# Mutating a minibinder against a DUF1190 domain-containing protein

The target is a DUF1190 domain-containing protein from Paracoccaceae.

Target sequence: MLLSQSIRAALFAAVATAAALASPDEAKAYDIDCKLILCLAGGFPSSCGDAHDHMIDRLRDGKSPIGTCLMSDGAEYNNYEIDYSFANRTSSEAWICPEGKSKHFSYGYDGDSREEIKVFCYDERRRLGYGTNRDEKYYYTGVSTPEYKNMRVQITVEPGTDAEYTNGVQRYRTSTSHGYGTRVTFRP

Starting binder: MSKKKFRKFIRVMVKKYPEAAFLEIIDSDVGFSSSSSSSDDDEEIDKIVELLFKLFVKGFKDE

Predicted structure:
């Protein structure tokens, strides 16, 4: 009776693996990764929404952003270089303000020794003076909440050729922020 | 200028990948005839490259 349980577990694993390898529809997967390379180079117009979602799904699975791009002849297209990295949510780099706005970012601890960040976008900062407690007081105009974008990515296609092109740095949110107890405040 | 190199890259991709995957990127409002007898026809390749370039340039605003 004890040996039959081990044999049954091994048989289930083998069957599941064989069934996954026998799928005839894997040929369609090459299109999305090829599309993703073009979309990363081109800046994700609205027709690229599925390629964007595919990249995010891969990252959530712990995979690299781009899978295998199989061309119609079965050859892999790989003449590109991708540079990507993730910013810690407690860093200024993860919080993006619109162009033309300034960013306030501060890091500290609350009364319970919990990490706390304050981050917001603004147009102008004016000093109001010192209060009775020696703290500088500021008035901010145009205050808004920054976007959380924890991933930066830049692609170069066709390096070393006449068609070499490097797109600008792009930034994405790849996960829902869960602060590990870190408090985030979006106001002065 | 960077748009010029991007157009060259699109041409590389269209030549290496002449099938419908790029047509899925082209809006259905842009008529594309697939009646061409050869994927090596430079005139038809140029047409596809221009359609893709216009789509990406339109979405890639100069700001």
């Amino acid at each position: 009776m004890l040996l039959s349980q081990s044999i049954r577990a091994a048989l289930f694993a083998a069957v599941a693996t064989a069934a996954a390898l026998a799928s005839p529809d894997e040929a369609k997967a090459y299109d999305i990764d090829c599309k993703l390379i073009l979309c990363l180079a081109g800046g994700f117009p609205s027709s690229c929404g599925d390629a964007h979602d595919h990249m995010i799904d891969r990252l959530r699975d712990g995979k690299s952003p781009i899978g295998t791009c199989l061309m119609s002849d079965g050859a892999e297209y790989n003449n590109y270089e991708i540079d990507y990295s993730f910013a810690n949510r407690t860093s200024s780099e993860a919080w993006i303000c619109p162009e033309g706005k300034s960013k306030h970012f501060s890091y500290g601890y609350d009364g319970d020794s919990r990490e706390e960040i304050k981050v917001f976008c603004y147009d102008e900062r004016r000093r109001l003076g010192y209060g009775t407690n020696r703290d500088e007081k500021y008035y901010y105009t145009g205050v808004s909440t920054p976007e959380y974008k924890n991933m930066r990515v830049q692609i170069t296609v066709e390096p070393g050729t006449d068609a070499e092109y490097t797109n600008g740095v792009q930034r994405y949110r790849t996960s829902t922020s869960h602060g590990y107890g870190t408090r985030v405040t979006f106001r002065p | 200028m960077s748009k010029k190199k991007f157009r060259k890259f699109i041409r590389v991709m269209v030549k290496k990948y002449p099938e419908a995957a790029f047509l899925e990127i082209i809006d259905s409002d842009v008529g594309f005839s697939s009646s061409s007898s050869s994927s090596d026809d430079d005139e038809e390749i140029d047409k596809i490259v221009e359609l893709l370039f216009k789509l990406f340039v339109k979405g890639f605003k100069d700001e």

All structures and binding effects here are computer predictions, not measurements.

## Helix 1 near the target's Y77

The first mutant changes M to F at position 13, in the binder's first helix, where the methionine rests against the target's Y77. Predicted binding is stronger, and this becomes the parent. F13 keeps Y77 and also reaches the target's C34, L38, C69 and M71, so a broad, rigid ring probably fills this hydrophobic patch better than a flexible chain. The pose shifts too: binder E19 hydrogen-bonds to target S72 and binder L23 meets target Y30 and K35, while binder F22 leaves target L38.

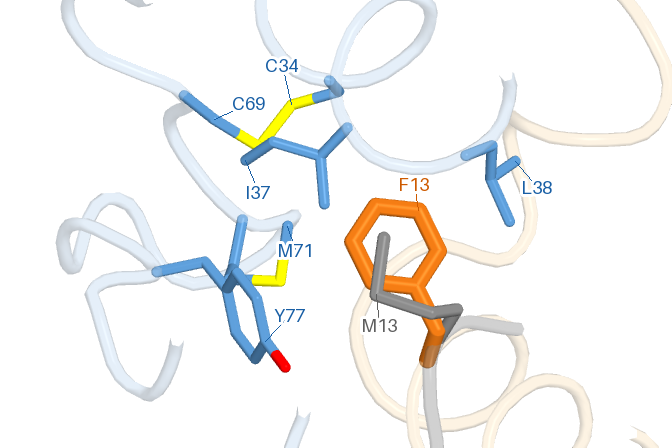
M to F at position 13 among target C34, L38, C69, M71 and Y77, with the old side chain in gray, the new one in orange and target residues in blue. Throughout, dashed lines are the polar contacts of just the one model drawn; the discussion ignores those that don't recur across predictions.

## Helices 2 and 3 around the target's K35 and L38

Next is E to F at position 24, in helix 2. The glutamate only grazes the target's Y30, K35 and S47. Computed binding drops sharply, and the mutant cannot be placed reliably on the target. Such light contacts do not explain so large a loss, though a bulky, uncharged ring may be a poor match for this partly polar spot.

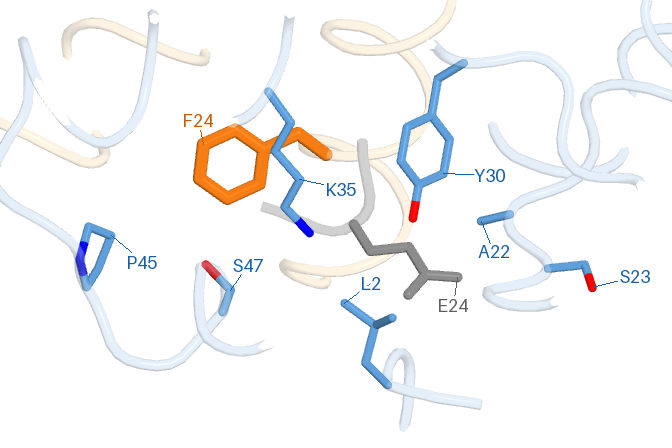
E to F at position 24, overlaid on the parent's pose near target Y30, K35 and S47.

In helix 3, the next mutant swaps L to M at position 52, where the leucine has no lasting contact with the target. Predicted binding is weaker, so the leucine stays. M52 does reach the target's L38, but the pose moves: binder F13 loses target C69 and M71, and binder E19 loses its hydrogen bond to target S72. The contacts gained, including binder P18 with target S72 and binder I25 with target L38, apparently do not make up for that.

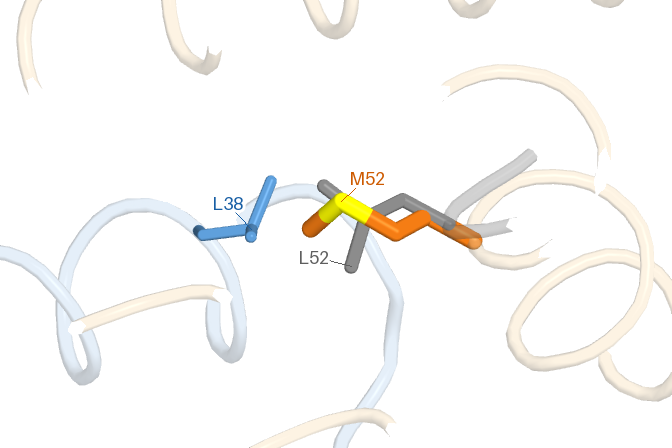
L to M at position 52, with target L38.

D to E at position 27 lengthens an acidic side chain in helix 2 that makes no consistent target contact. Computed binding is essentially unchanged, and the parent is kept. E27 finds no regular partner either, as might be expected when the same charge moves slightly outward away from the interface.

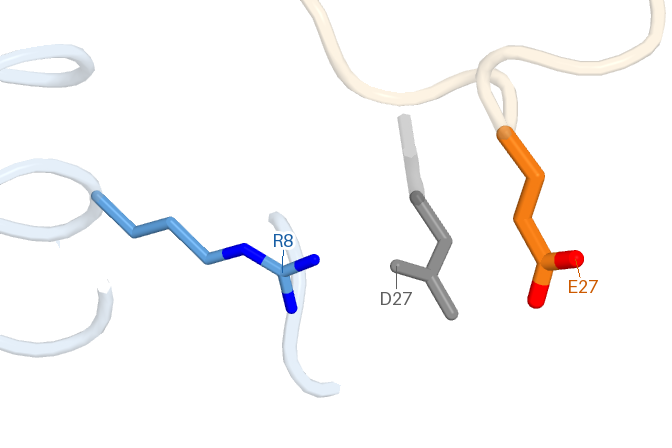
D to E at position 27, with target R8.

Three mutations now come together: L to E at position 23, E to F at position 24 and L to M at position 52. In the parent, L23 lies against the target's Y30 and K35 and has a backbone hydrogen bond to K35, E24 brushes the same area, and L52 stays clear of the target. Predicted binding is much weaker, with no dependable pose. The mutations at 24 and 52 each hurt alone, so this mutant says little about position 23.

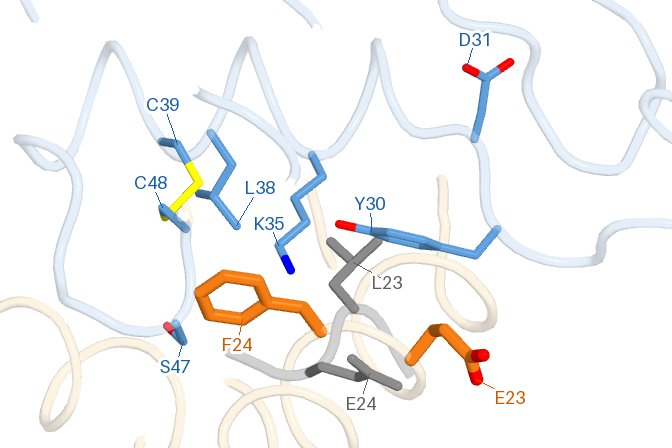
L to E at position 23 and E to F at position 24, near target Y30, K35, L38 and S47.

The following mutant tests L to E at position 23 by itself, replacing the leucine that touches target Y30 and K35. Computed binding falls steeply, and the placement is again uncertain. A glutamate beside a lysine can look attractive, but the leucine probably uses the tyrosine ring and the lysine's hydrocarbon stem, surfaces that suit a carboxylate poorly. The parent keeps L23.

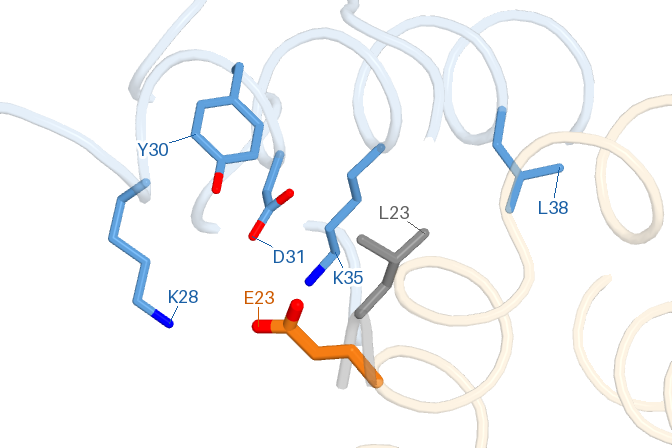
L to E at position 23, near target Y30, D31, K35 and L38.

## The loop after helix 1 and the helices around it

This mutant combines Y to F at position 17, S to N at position 28 and E to Q at position 63. Y17, in the loop after helix 1, contacts the target's Y30, C34 and M71 and hydrogen-bonds to the backbone of target D31. S28 in helix 2 and E63 at the C-terminus have no stable contacts. Computed binding goes up, and all three mutations enter the parent.

F17 gives up the hydrogen bond and adds the target's C69, while N28 just skims target S47 and Q63 has no regular contact at this stage. In the shifted pose, binder F13 trades target C69 and M71 for I37, binder K16 reaches target Y77, and target L38 is met by binder F22 instead of binder F9. Losing the hydroxyl may let ring 17 settle into the hydrophobic patch, but no mutant separates its effect from the other two.

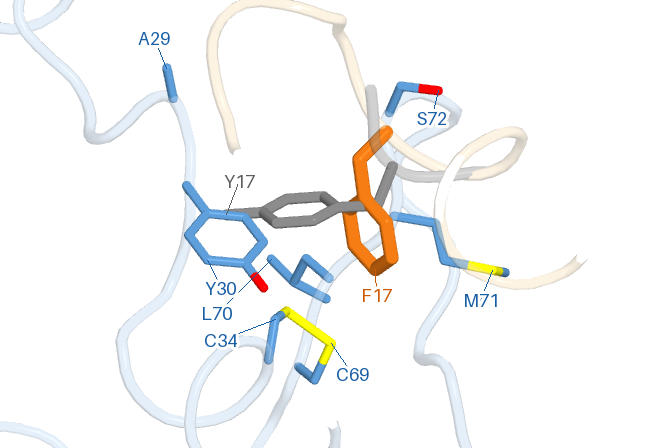
Y to F at position 17, among target Y30, C34, C69 and M71.

Another triple mutant carries F to M at position 6, E to D at position 19 and F to Q at position 60. F6 in helix 1 covers the target's A41, G42 and Y165, F60 in helix 3 also touches G42, and E19 in helix 2 has no persistent contact in this parent. Predicted binding is far weaker, and no convincing complex emerges. Glycine leaves backbone exposed for flat rings to lie against, so removing both phenylalanines is a plausible cause, although no single mutation can be blamed.

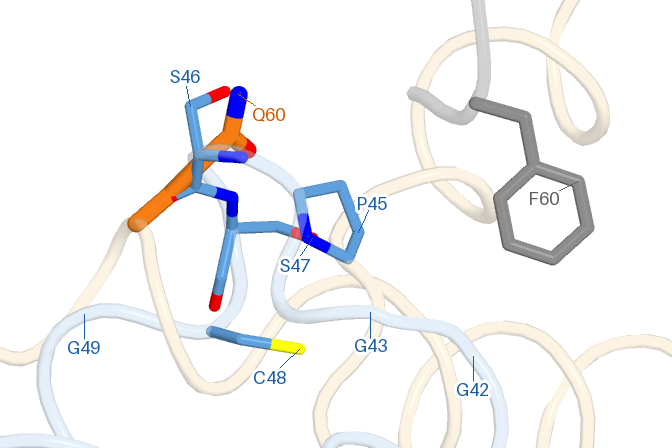
F to Q at position 60, overlaid on the parent's pose near target G42, G43 and P45.

A to L at position 20 enlarges a helix 2 residue that does not regularly touch the target. The result is a large fall in computed binding, without a trustworthy pose. No lost contact accounts for it. Perhaps leucine crowds the binder's own helices or the way they sit on the target. The alanine stays.

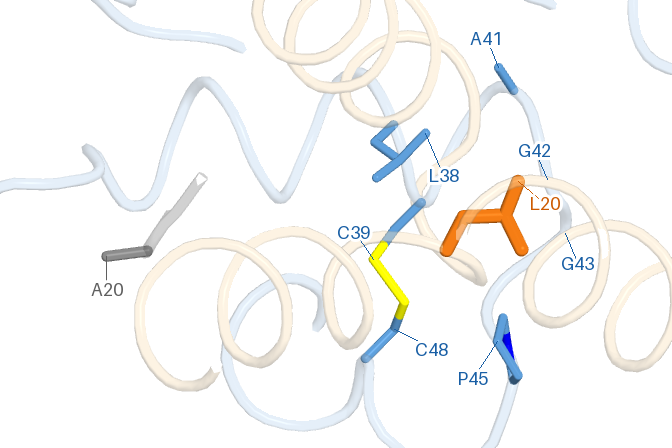
A to L at position 20, overlaid on the parent's pose, with target L38, C39, A41 and G42.

## The surfaces around the target's S47 and A41

In the loop after helix 2, the mutation is D to E at position 29. The aspartate makes only glancing contact with the target's S46 and S47. Computed binding goes down, and D29 is retained. E29 hydrogen-bonds to S46 and leans on S47, and binder K5 gains a hydrogen bond to the backbone of target D162. These gains do not explain the loss, though exposed hydrogen bonds often add little because water serves as an equally good partner.

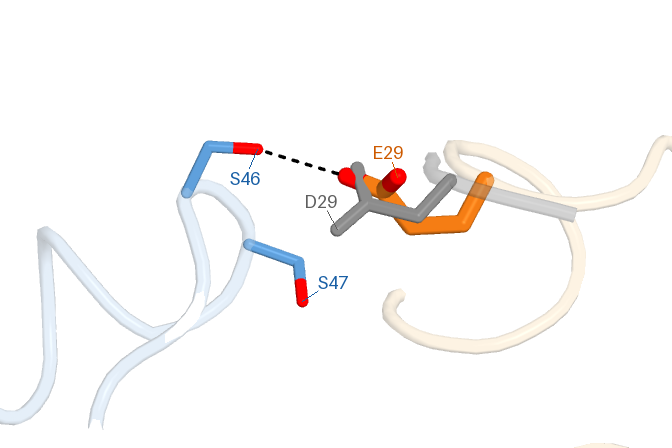
D to E at position 29, with target S46 and S47.

Back in helix 1, F to W at position 9 alters a ring that sits against the target's A41, V157 and E158. Predicted binding is much weaker. W9 keeps those contacts, adds target L38 and hydrogen-bonds to target Y77, but the binder's neighboring F13 loses target I37. The larger indole may be too big for the space and disturb the packing beside it, so the parent keeps F9.

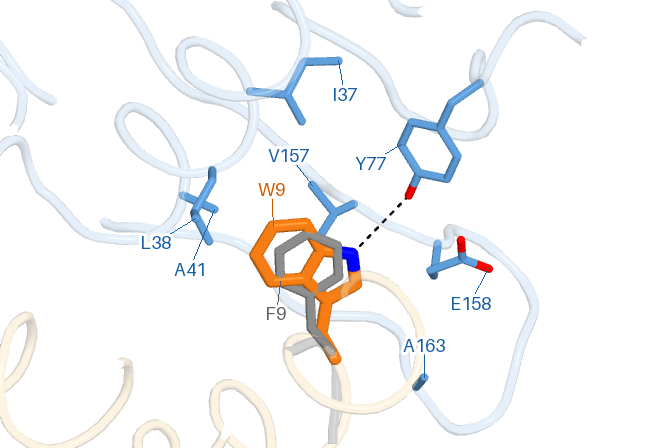
F to W at position 9, among target I37, L38, A41, Y77, V157 and E158.

L to I at position 55 changes the shape of a helix 3 residue that lightly touches the target's P45 and S47. The mutant has weaker predicted binding and is dropped. I55 sits more firmly against P45, while binder F60 comes away from target G42. Isoleucine branches close to the backbone and is less comfortable in a helix, which could unsettle this end of helix 3.

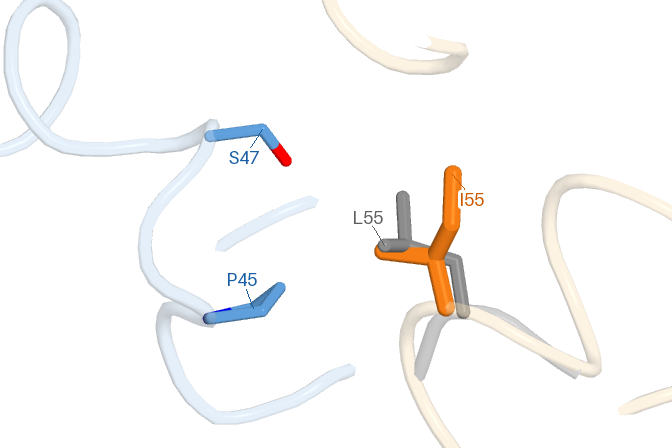
L to I at position 55, with target P45 and S47.

## The N-terminus, helix 2 and the serine-rich loop

Near the N-terminus comes S to D at position 2, where the serine just brushes the target's Y165. Predicted binding is stronger, and D2 joins the parent. The aspartate touches Y165 just as faintly, and binder F60 loses target G42, so the contacts offer no explanation. One possibility is that a negative charge stabilizes the start of the lysine-rich first helix.

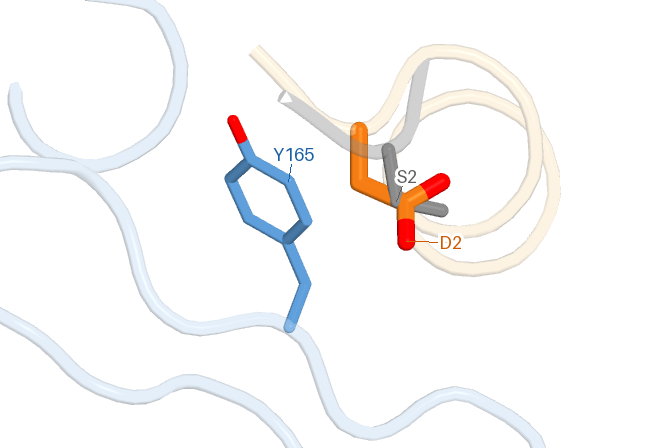
S to D at position 2, with the old binder overlaid on the new pose beside target Y165.

E to F at position 24 returns on the current parent. Here E24 forms a salt bridge with the target's K35, while also lying close to the like charge of target D50. Computed binding goes down a long way. F24 contacts target K35, L38, C39 and S47, and the binder shifts. Its M1, K5 and F6 gain contacts, but its V12, F13 and A21 lose target A163, Y77 and Y30, respectively.

The lost salt bridge may contribute, yet the same mutation was also very costly when E24 had no such bridge. A reason that fits both cases is that the ring disrupts how the binder is seated. E24 stays.

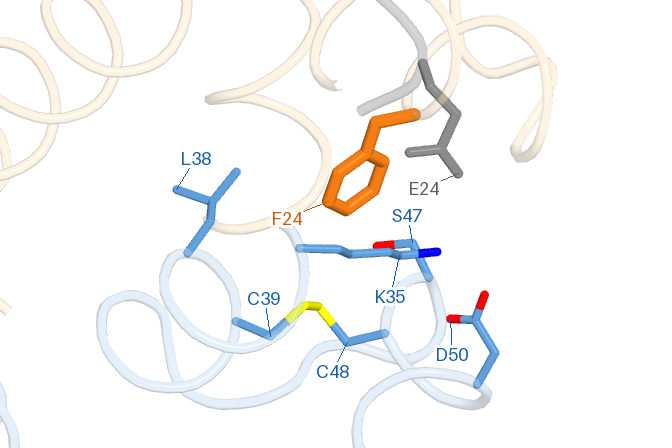
E to F at position 24, near target K35, L38, C39, S47 and D50.

S to P at position 35 falls in the binder's serine-rich loop, at a residue with no sustained target contact. Predicted binding is about the same, and the serine is kept. P35 also stays off the target, so restricting the backbone here seems to matter little to the interface.

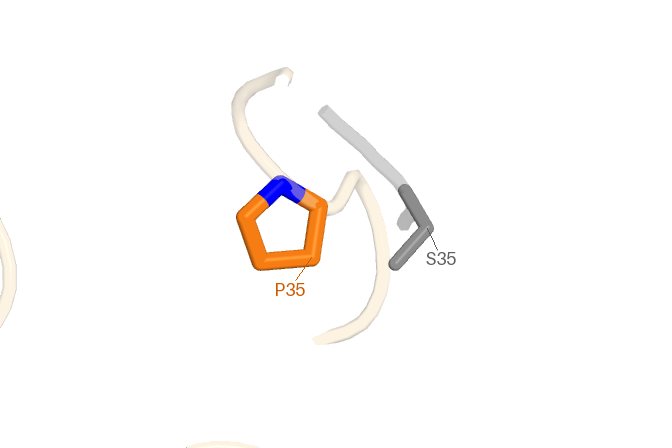
S to P at position 35, with no target residue close enough to be drawn.

The next mutant brings D to Y at position 2, K to L at position 5 and F to M at position 6. D2 grazes the target's Y165, K5 skims target A163, E164 and Y165, and F6 lies on target A41, G42 and Y165. Computed binding plunges and the pose becomes unreliable, so none is adopted. Both mutants carrying M6 fare very badly, which suggests the ring matters, but each also has other mutations that could be responsible.

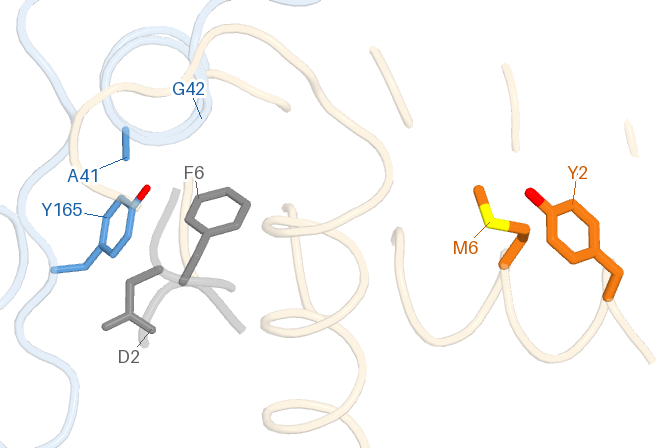
D to Y at position 2 and F to M at position 6, overlaid on the parent's pose near target A41, G42 and Y165.

In helix 2, F to L at position 22 replaces a ring that touches the target's Y30 and L38. Predicted binding is weaker, and the parent stands. L22 holds neither contact, and binder E24 moves away from target D50 and loses its salt bridge to target K35, although binder P18 picks up target S72. Leucine is probably too small to span the gap that phenylalanine fills.

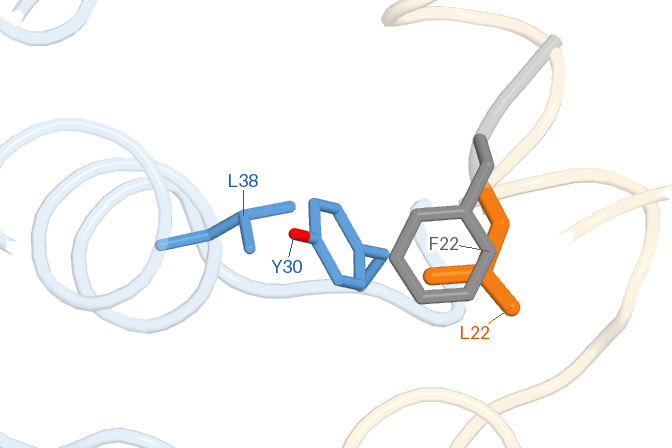
F to L at position 22, with target Y30 and L38.

## The whole interface

The best design carries S to D at position 2, M to F at position 13, Y to F at position 17, S to N at position 28 and E to Q at position 63. Its predicted binding is far stronger than the starting binder's, and its interface is modelled with confidence.

Final binder: MDKKKFRKFIRVFVKKFPEAAFLEIIDNDVGFSSSSSSSDDDEEIDKIVELLFKLFVKGFKDQ

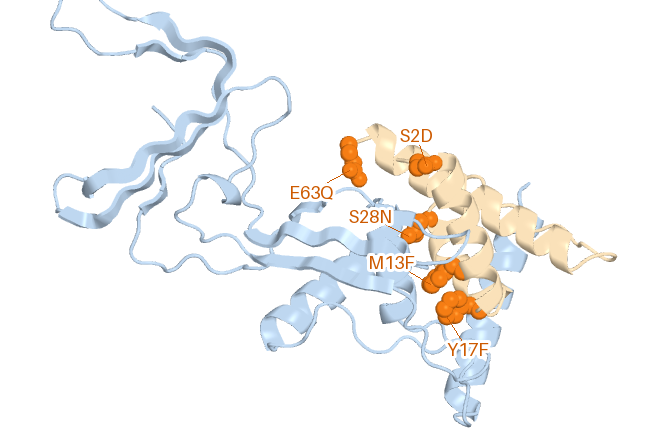
The final complex, with the target in pale blue, the binder in pale orange and the side chains that differ from the start as orange spheres.

The predictions favor a binder that covers this target's hydrophobic surface with phenylalanines. Binder F13 sits on target C34, L38 and Y77, binder F17 on target Y30, C34, C69 and M71, and binder F22 on target Y30 and L38. Binder F9 covers target A41, V157 and E158, with binder F6 beside it on target A41, G42 and Y165. From helix 3, F56 lies across target L38, C39, G42, P45 and C48. Single mutations support phenylalanine at 9, 13 and 22. The evidence at 6 and 17 comes from combined mutations, and position 56 is untested.

Around the rings, the models favor a small residue at binder position 20, leucine at 23, 52 and 55, and aspartate at 2 and 29. Glutamate suits position 24, where it pairs with target K35. In the final model, binder K16 also hydrogen-bonds to target S72, and binder Q63 to the backbone of target G43.

The changes to avoid are extra bulk at 9, 20 or 24, a negative charge at 23 and a smaller side chain at 22. Several mutants gain contacts at the mutated residue and still lose predicted binding, so check whether a new contact leaves the existing rings in place.